# A nanobody against a CopC domain, variant by variant

A phenylalanine, its aromatic ring carried on a beta strand, was the most distinctive residue in a site built from strands and loops. The site belonged to the target, a bacterial CopC domain-containing protein, and the binder was a 124-residue nanobody. Every structure and binding outcome described here came from computation rather than experiment.

Target sequence: MKRVILSLLLIVAASSATLEGHAFLERAEPAVGSAVQQSPRQVGIWFSEEIEPALSTIQIFDASGKEVDKHDVHLDRSNHALLRISLQPLQVGTYKVVWRVGSIDTHVTKGSFTFRVVR

Starting binder: EVQLVESGGRLVRTGGSLRLSCAASGFTISIYPAGWFRQAPGKEREVVAAINPGGGYTWHADFVKGRFTISRDNAKNTVYLQMNSLKPEDTAVYYCAALIAAPSDTEDDEGDYWGQGTQVTVSS

Predicted complex (target, then binder):
């Protein structure tokens, strides 16, 4: 028996997304939703295209809403699709990363994710 | 209390110059990205210029390049927009914003702070 028909419609719908001029999160370190056993010294986010740092920010909050980053958002020296920010030493807990990046076309893309620091 | 207050908007002739100021109180603006935005009647709000916390990265929209310059004075907790060679199409309400995030899952609930705006009118 054949199970083929839905695949084509999904592919067409997915390909109609507006991708040009919008940077999307491709990966992060710490990884989205991950648990890490040591306090990370920084957060890094890889985007789908080069970003404009003047239009961009990353902020990291602990569970009480206290900002725990050092406000030093910067591009990686060799990869202008990689945005980094330094962290204060982190305690065990859950942390929310909130990011906002601007494209050349002035479209802002926003998102958030969490990671945990565990024993 | 957190506030951003724009000032300096007025009527000027084509070719004139203005400097807009955005004074922050209740928080330190120099640790956040800041920007100038504008909205003309019947148009969507658009980004004019932006500056990162340290002032090492600035960005200006193509329609203002060479004419407008964003800057900041951290000692005065203030962001500026120097506008030169003004044209009638620069007529708009100009807004200052500090681009900060709040711990929220929705874009509308993020902690961007906006001023009330200052009117710039450029006559022929």
């Amino acid at each position: 028996m054949k199970r083929v028909i839905l695949s084509l419609l999904l592919i067409v719908a997915a390909s109609s997304a507006t991708l040009e001029g919008h940077a999307f999160l491709e990966r992060a370190e710490p990884a989205v939703g991950s648990a890490v056993q040591q306090s990370p010294r920084q957060v890094g986010i890889w985007f789908s295209e080069e970003i404009e740092p003047a239009l961009s920010t990353i902020q990291i909050f602990d569970a009480s809403g206290k900002e725990v980053d050092k406000h030093d958002v910067h591009l990686d020296r060799s990869n202008h699709a990689l945005l980094r920010i330094s962290l204060q030493p982190l305690q065990v807990g859950t942390y929310k990363v909130v990011w906002r990046v601007g494209s050349i076309d002035t479209h802002v893309t926003k998102g958030s994710f969490t990671f945990r620091v565990v024993r | 209390e957190v506030q951003l207050v724009e000032s300096g908007g007025r009527l000027v002739r084509t070719g004139g110059s203005l400097r807009l100021s955005c004074a922050a109180s209740g928080f330190t603006i120099s640790i956040y990205p800041a920007g100038w935005f504008r909205q003309a009647p019947g148009k969507e709000r658009e980004v004019v210029a932006a500056i990162n916390p340290g002032g090492g990265y600035t960005w200006h929209a193509d329609f203002v390049k060479g004419r407008f310059t964003i800057s900041r004075d951290n000692a005065k907790n203030t962001v500026y927009l120097q506008m030169n060679s003004l044209k009638p199409e620069d007529t708009a309400v100009y807004y200052c914003a500090a681009l900060i995030a709040a711990p929220s899952d929705t874009e509308d609930d993020e902690g961007d702070y906006w001023g009330q705006g200052t009117q710039v009118t450029v006559s022929s």

Residues were numbered sequentially along each chain, not by an antibody convention. All three of the binder's recognition loops, CDR1 to CDR3, met the target at the start. Ile31 and Pro33 made the contacts in CDR1; Ala50, Tyr57 and Trp59 in CDR2; and Ala101, Pro103, Asp105 and Asp112 in CDR3.

## 1. Ala50Trp + Ala102Leu

Versus the starting design, the Ala50Trp + Ala102Leu variant was predicted to be the weaker binder. Binder Ala50 had nestled against target Ala54 and Leu55, while binder Ala102 had grazed target Phe61 and Val98. The variant could not be placed reliably on the target. A tryptophan may have been too large for a space that suited a methyl group, although the leucine could also have contributed.

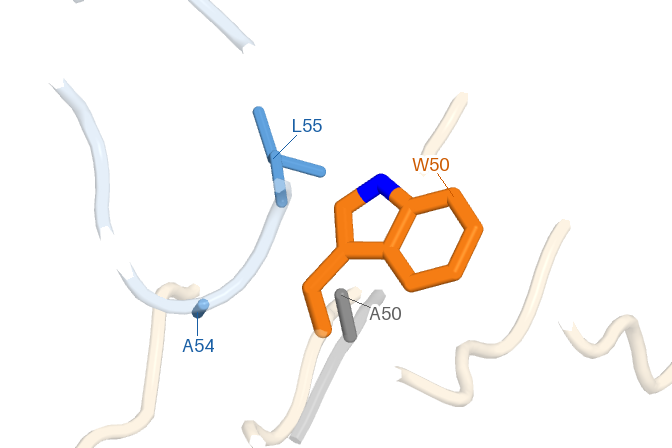
Binder Ala50Trp beside target Ala54 and Leu55, with the old side chain gray, the new one orange and the target's residues blue. In every panel, a dashed line is a polar contact in that particular model; the text follows the consensus of the predictions, so the two can differ.

## 2. Ala50Val + Glu110Ala

The Ala50Val + Glu110Ala variant's affinity was estimated to be lower than that of the starting design. No dependable pose emerged. Because binder Glu110 had made no lasting contact, crowding of target Ala54 and Leu55 by the branched valine seemed the likelier cause, though neither substitution was tested alone.

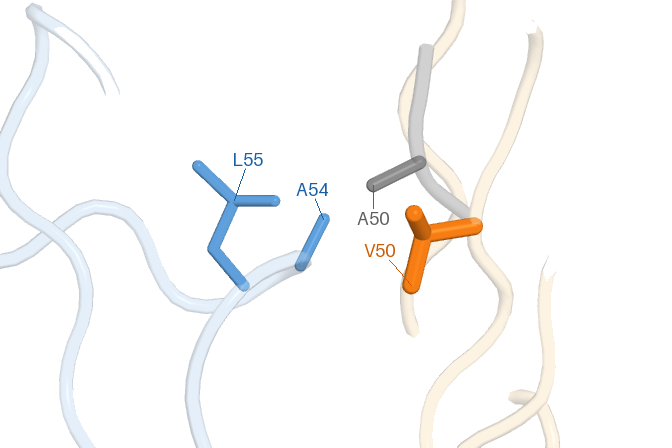
Binder Ala50Val beside target Ala54 and Leu55.

## 3. Tyr32Phe + Leu99Pro + Ala101Leu

Tyr32Phe + Leu99Pro + Ala101Leu in the binder was predicted to leave binding about as it was. Binder Ala101 had rested on target Gln59 and Val98, hydrogen-bonding to the glutamine through its backbone. In a shifted pose, the leucine met target Arg100 and Val108 instead. This may have offset packing lost between binder Tyr57 and target Ala54, and between binder Pro103 and target Phe61. Binder positions 32 and 99 made faint contact at most.

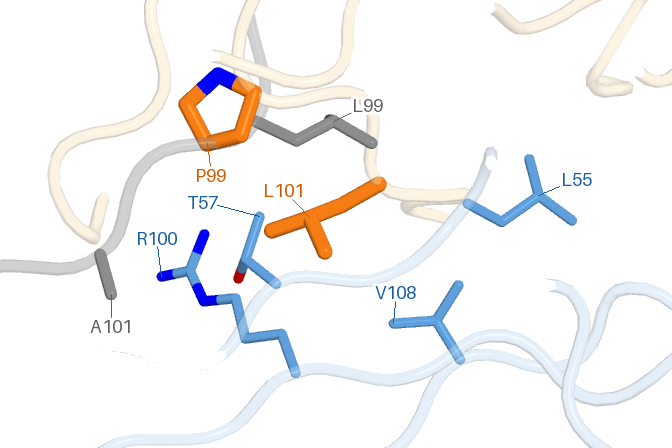
Binder Ala101Leu + Leu99Pro near target Leu55, Thr57, Arg100 and Val108, with the old binder superimposed on the new pose.

## 4. Pro33Ala + Ala101Lys

Versus the starting design, Pro33Ala + Ala101Lys was modelled as a roughly equal binder. Binder Ala33 only brushed target Thr57, where proline had packed. Binder Lys101 kept the backbone hydrogen bond but brought a positive charge close to target Arg100. The pose moved, and binder Ala50 lost its packing against target Leu55. These seemingly unfavorable contacts did not explain the tie.

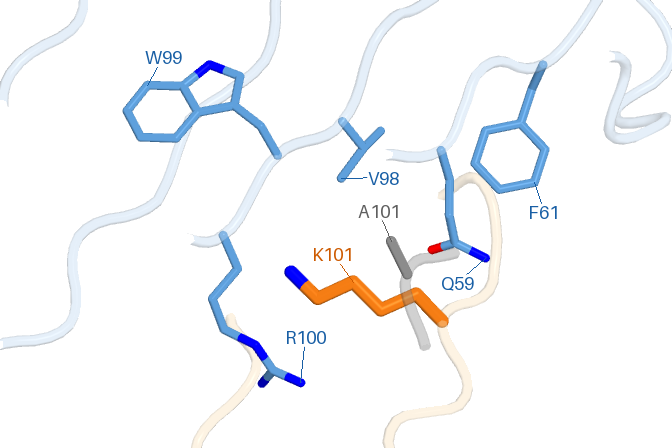
Binder Ala101Lys among target Gln59, Phe61, Val98, Trp99 and Arg100.

## 5. Ile31Val + Tyr57Asp

The Ile31Val + Tyr57Asp variant's estimated affinity was below that of the starting design. Binder Ile31 had leaned on target His71, and binder Tyr57 had covered target Pro53 and Ala54. The new pose was uncertain, but both side chains were smaller, and a charged aspartate was plausibly a poor replacement for a ring over nonpolar residues.

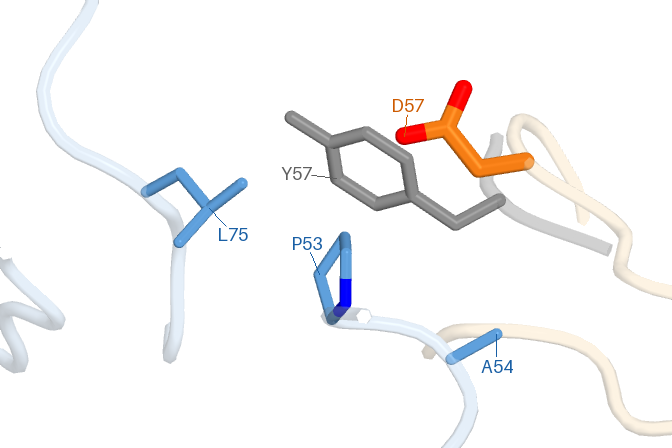
Binder Tyr57Asp beside target Pro53, Ala54 and Leu75.

## 6. Asn52Phe + Pro103Glu

Asn52Phe + Pro103Glu, in the binder's CDR2 and CDR3, was predicted to weaken binding. Binder Asn52 had lightly touched target Pro53 and Ala54, and binder Pro103 had lain against target Phe61. With no trustworthy pose, crowding by the new ring could not be distinguished from loss of the proline's packing.

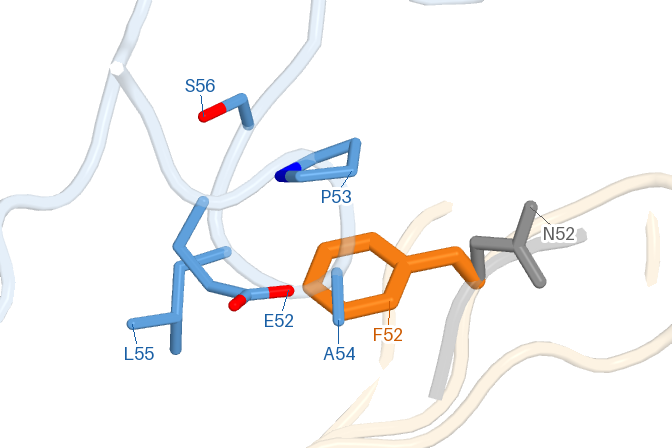
Binder Asn52Phe beside target Glu52 through Ser56, with the variant superimposed on the earlier pose.

## 7. Tyr32Asp + Asp105Ser

Versus the starting design, Tyr32Asp + Asp105Ser was expected to bind about equally well. Binder position 32 lost its glancing contacts with target Gln59, Glu67 and His71, and the neutral serine gave up binder Asp105's salt bridge to target Lys96. That bridge apparently contributed little, as is common when water competes for the charges.

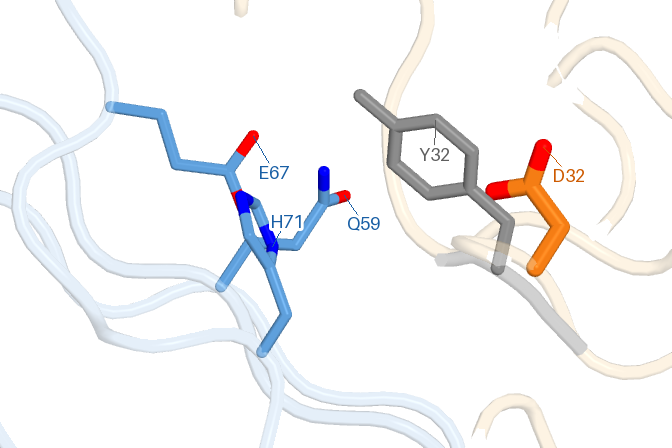
Binder Tyr32Asp near target Gln59, Glu67 and His71.

## 8. Thr58Tyr + Ile100His

The Thr58Tyr + Ile100His variant's affinity was estimated to be close to that of the starting design. Like their predecessors, binder Tyr58 only skimmed target Glu52 and Ala54, and binder His100 only skimmed target Gln59. Binder Tyr57 gained packing against target Leu75, without evident benefit.

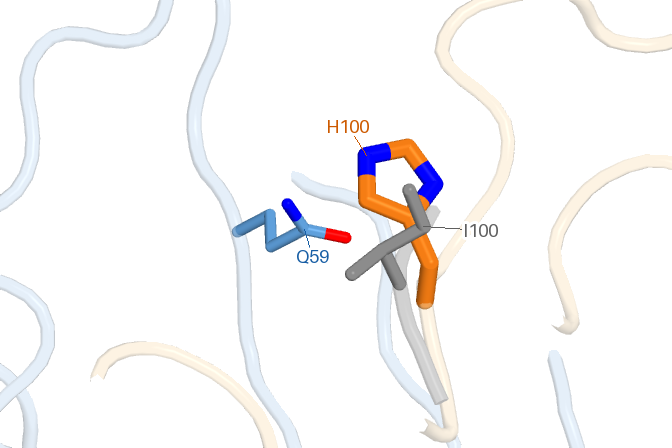
Binder Ile100His beside target Gln59.

## 9. Ala101Ser + Glu107Tyr

The CDR3 substitutions Ala101Ser + Glu107Tyr left predicted binding essentially unchanged. Binder Ser101 kept the backbone hydrogen bond to target Gln59 but lost alanine's packing. In an altered pose, binder Tyr107 reached target Lys110, and the backbone of binder Pro103 hydrogen-bonded to target Lys96. Gains and losses may have cancelled, and the starting design remained the best design so far.

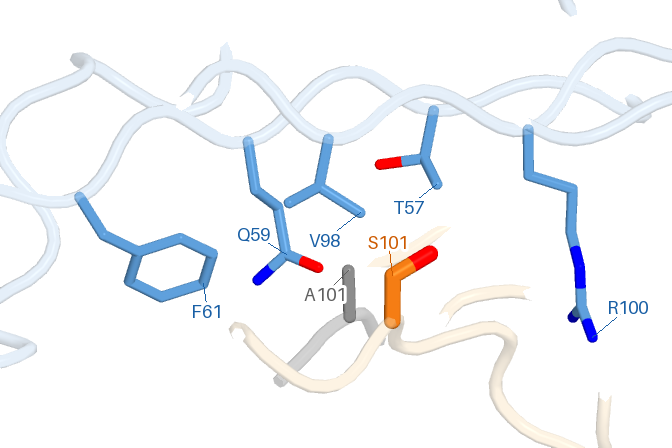
Binder Ala101Ser among target Thr57, Gln59, Phe61, Val98 and Arg100.

## 10. Ala34Val + Pro103Glu

Versus the starting design, Ala34Val + Pro103Glu was predicted to be a far stronger binder. Binder position 103 traded packing against target Phe61 for packing and a salt bridge with the positively charged target Lys96. Binder position 34 had no stable target contact before or after, but valine may have adjusted the loops from within, since binder Leu99 now pressed against target Leu55. The credit could not be divided, and both substitutions were carried forward.

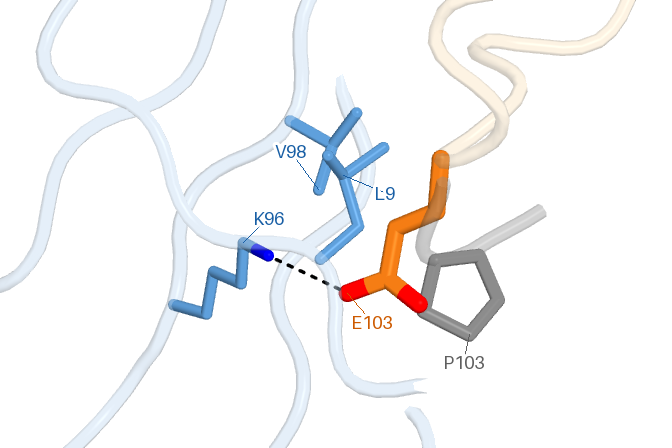
Binder Pro103Glu near target Leu9, Lys96 and Val98, with the old binder superimposed on the new pose.

## 11. Tyr57Gly + Glu107Val

The Tyr57Gly + Glu107Val variant's estimated affinity fell far below that of the best design so far. Binder Tyr57 had spanned target Pro53, Ala54 and His74 and hydrogen-bonded to the backbone of target Leu75; glycine retained only a faint touch on that alanine. Binder Val107 merely grazed target Lys110, so the missing ring was the more plausible cause.

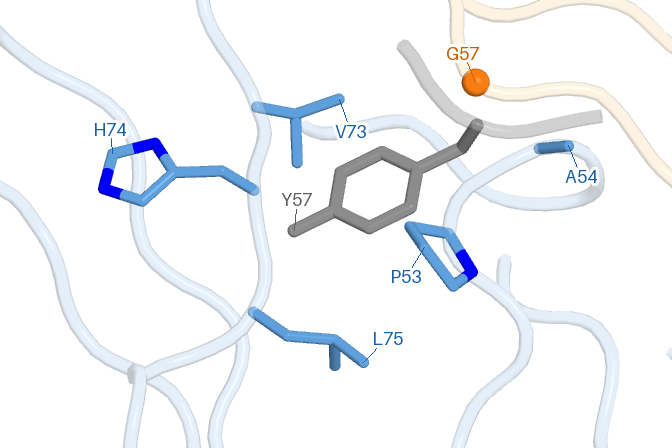
Binder Tyr57Gly beside target Pro53, Ala54, Val73, His74 and Leu75.

## 12. Asn52Phe + Ser104Val

Asn52Phe + Ser104Val in the binder was predicted to weaken binding greatly. Binder Asn52 had brushed target Pro53, Ala54 and Val73, whereas binder Ser104 had no persistent contact. As in variant 6, no reliable pose was found, suggesting that phenylalanine did not fit beside this target loop.

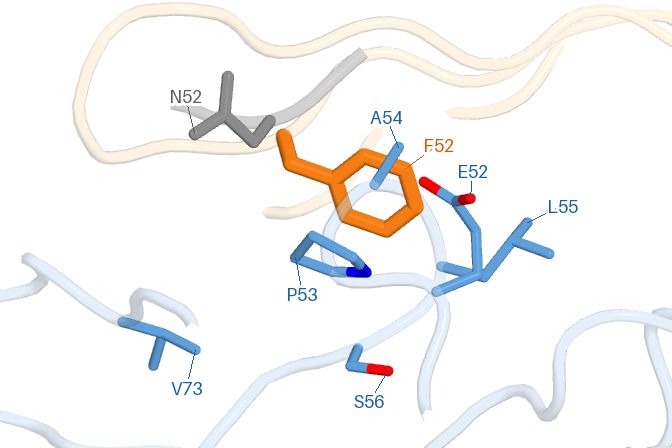
Binder Asn52Phe near target Glu52 through Ser56 and Val73, with the variant superimposed on the earlier pose.

## 13. Leu99Phe + Ile100Arg

Versus the best design so far, Leu99Phe + Ile100Arg was modelled as the weaker binder. Binder Leu99 had packed against target Leu55 and Arg100, but phenylalanine kept only the latter. The binder's new arginine also grazed target Arg100. Lost nonpolar packing, repulsion between like charges, or both could have been responsible.

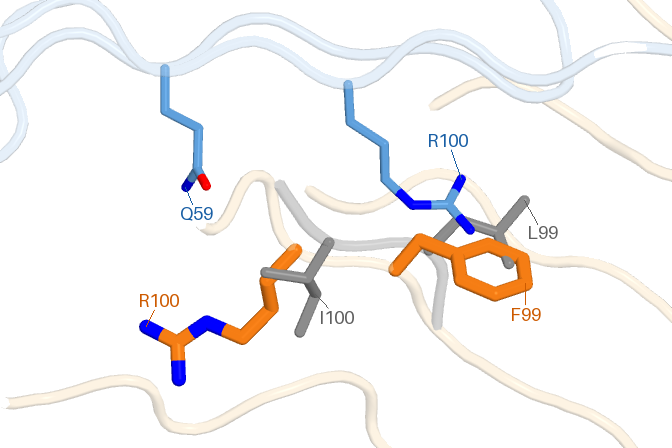
Binder Leu99Phe + Ile100Arg near target Gln59 and Arg100, with the old binder superimposed on the new pose.

## 14. Ile51Val + Ile100Leu

The Ile51Val + Ile100Leu variant's affinity was estimated to be near that of the best design so far. Binder position 51 still only skimmed target Ala54. Binder Leu100 kept light contacts with target Thr57, Gln59 and Arg100 and also brushed target Lys110. These conservative substitutions changed little chemically and were not retained.

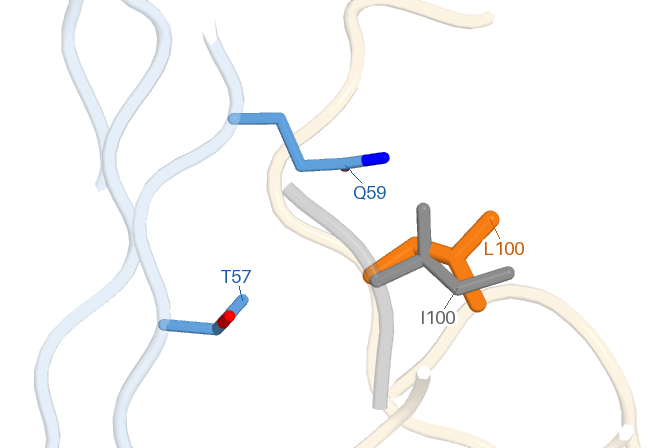
Binder Ile100Leu beside target Thr57 and Gln59.

## 15. Gly54Val + Ile100Pro + Glu103Pro

Gly54Val + Ile100Pro + Glu103Pro, in the binder's CDR2 and CDR3, was predicted to strengthen binding. Binder Val54 settled against target His71 and Asp72, where glycine had offered no side chain, and binder Asn52 gained a hydrogen bond to the backbone of target Pro53. Binder Pro100 kept isoleucine's light contacts and may have stiffened CDR3.

The gain came despite losing the salt bridge to target Lys96 and binder Leu99's packing against target Leu55, so binder Glu103 was not indispensable. All three substitutions were carried forward, their separate effects unresolved.

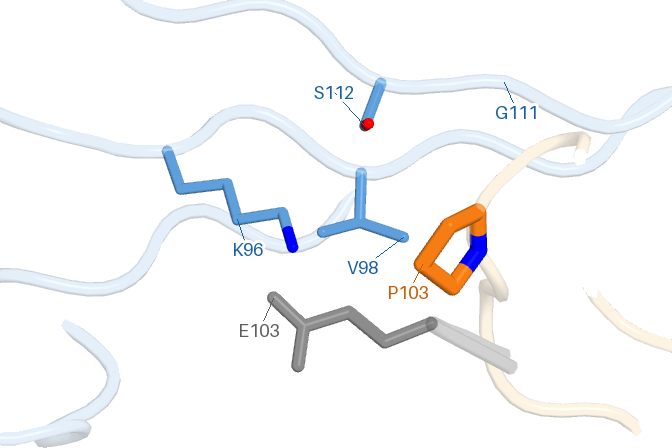
Binder Glu103Pro near target Lys96, Val98, Gly111 and Ser112, with the old binder superimposed on the new pose.

## 16. Val54Pro + Ser104Leu

Versus the best design so far, Val54Pro + Ser104Leu was predicted to be the stronger binder. Binder Pro54 stayed against target His71 and Asp72, and its ring may have steadied CDR2 by restricting the backbone. Binder Leu104 made no lasting contact, yet nearby binder Ala101 gained packing against target Thr57, and binder Ala102 against target Phe61 and Val98. Either substitution could have acted through loop shape, and both were kept.

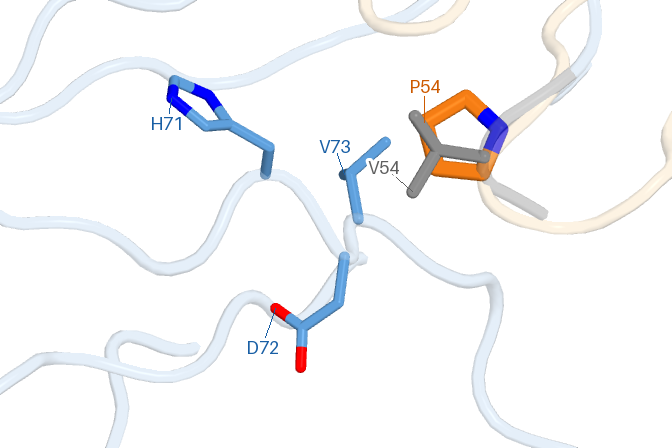
Binder Val54Pro beside target His71, Asp72 and Val73.

## 17. Pro54Ser + Pro100Arg + Glu110Asp

The Pro54Ser + Pro100Arg + Glu110Asp variant's estimated affinity was far lower than that of the best design so far. Binder Ser54 lost contact with target His71 and Asp72, the new arginine grazed target Arg100, and binder Asp110 lacked glutamate's backbone hydrogen bond to target Lys110.

As the pose shifted, binder Trp59 gained packing against target Leu55, but binder Asn52 lost its hold on target Ala54 and on the backbone of target Pro53 and Ser56. Removing both prolines may have loosened the loops, though no single substitution could be blamed.

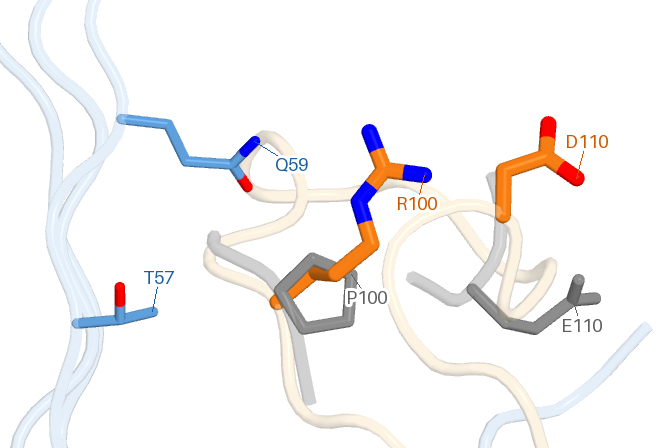
Binder Pro100Arg + Glu110Asp with target Thr57 and Gln59, the old binder superimposed on the new pose.

## The final design and what the target wanted

Variant 16 was the best overall and was predicted to bind far more strongly than the start, from which it differed by Ala34Val + Gly54Pro + Ile100Pro + Ser104Leu. Its interface was modelled with confidence.

Final binder: EVQLVESGGRLVRTGGSLRLSCAASGFTISIYPVGWFRQAPGKEREVVAAINPPGGYTWHADFVKGRFTISRDNAKNTVYLQMNSLKPEDTAVYYCAALPAAPLDTEDDEGDYWGQGTQVTVSS

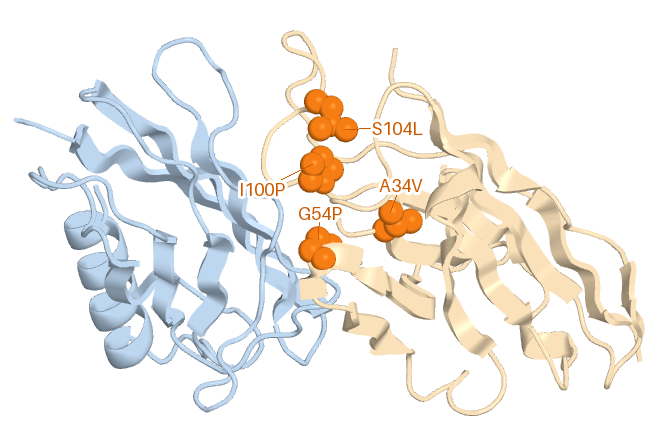
The whole final complex, with the target pale blue, the binder pale orange and the side chains that differ from the start as orange spheres.

Against the target's loops, the predictions favored a closely fitted CDR2. This meant a small residue at binder position 50 against target Ala54 and Leu55, a compact polar asparagine at 52 to bond with the target backbone, and proline or valine at 54 against target His71 and Asp72. Binder Tyr57 supplied both a broad ring over target Pro53, Ala54, His74 and Leu75 and a hydrogen bond. Binder Ile31, Pro33, Val47 and Trp59 added nonpolar packing.

Against the strands, the favored design laid binder Ala101 and Ala102 across target Thr57, Gln59, Phe61, Val98 and Trp99, with their backbones bonded to the glutamine, although binder position 101 had tolerated other side chains in shifted poses. Binder Leu99 rested on target Arg100, while binder Glu110 and Asp112 held target Lys110 by a backbone hydrogen bond and a salt bridge, respectively. Binder Val34, Pro100 and Leu104 accompanied predicted gains with little direct contact, and were never tested alone.

The predictions disfavored variants that added bulk at binder position 50 or 52, removed the ring at 57, or placed arginine at 100 near the target's own arginine.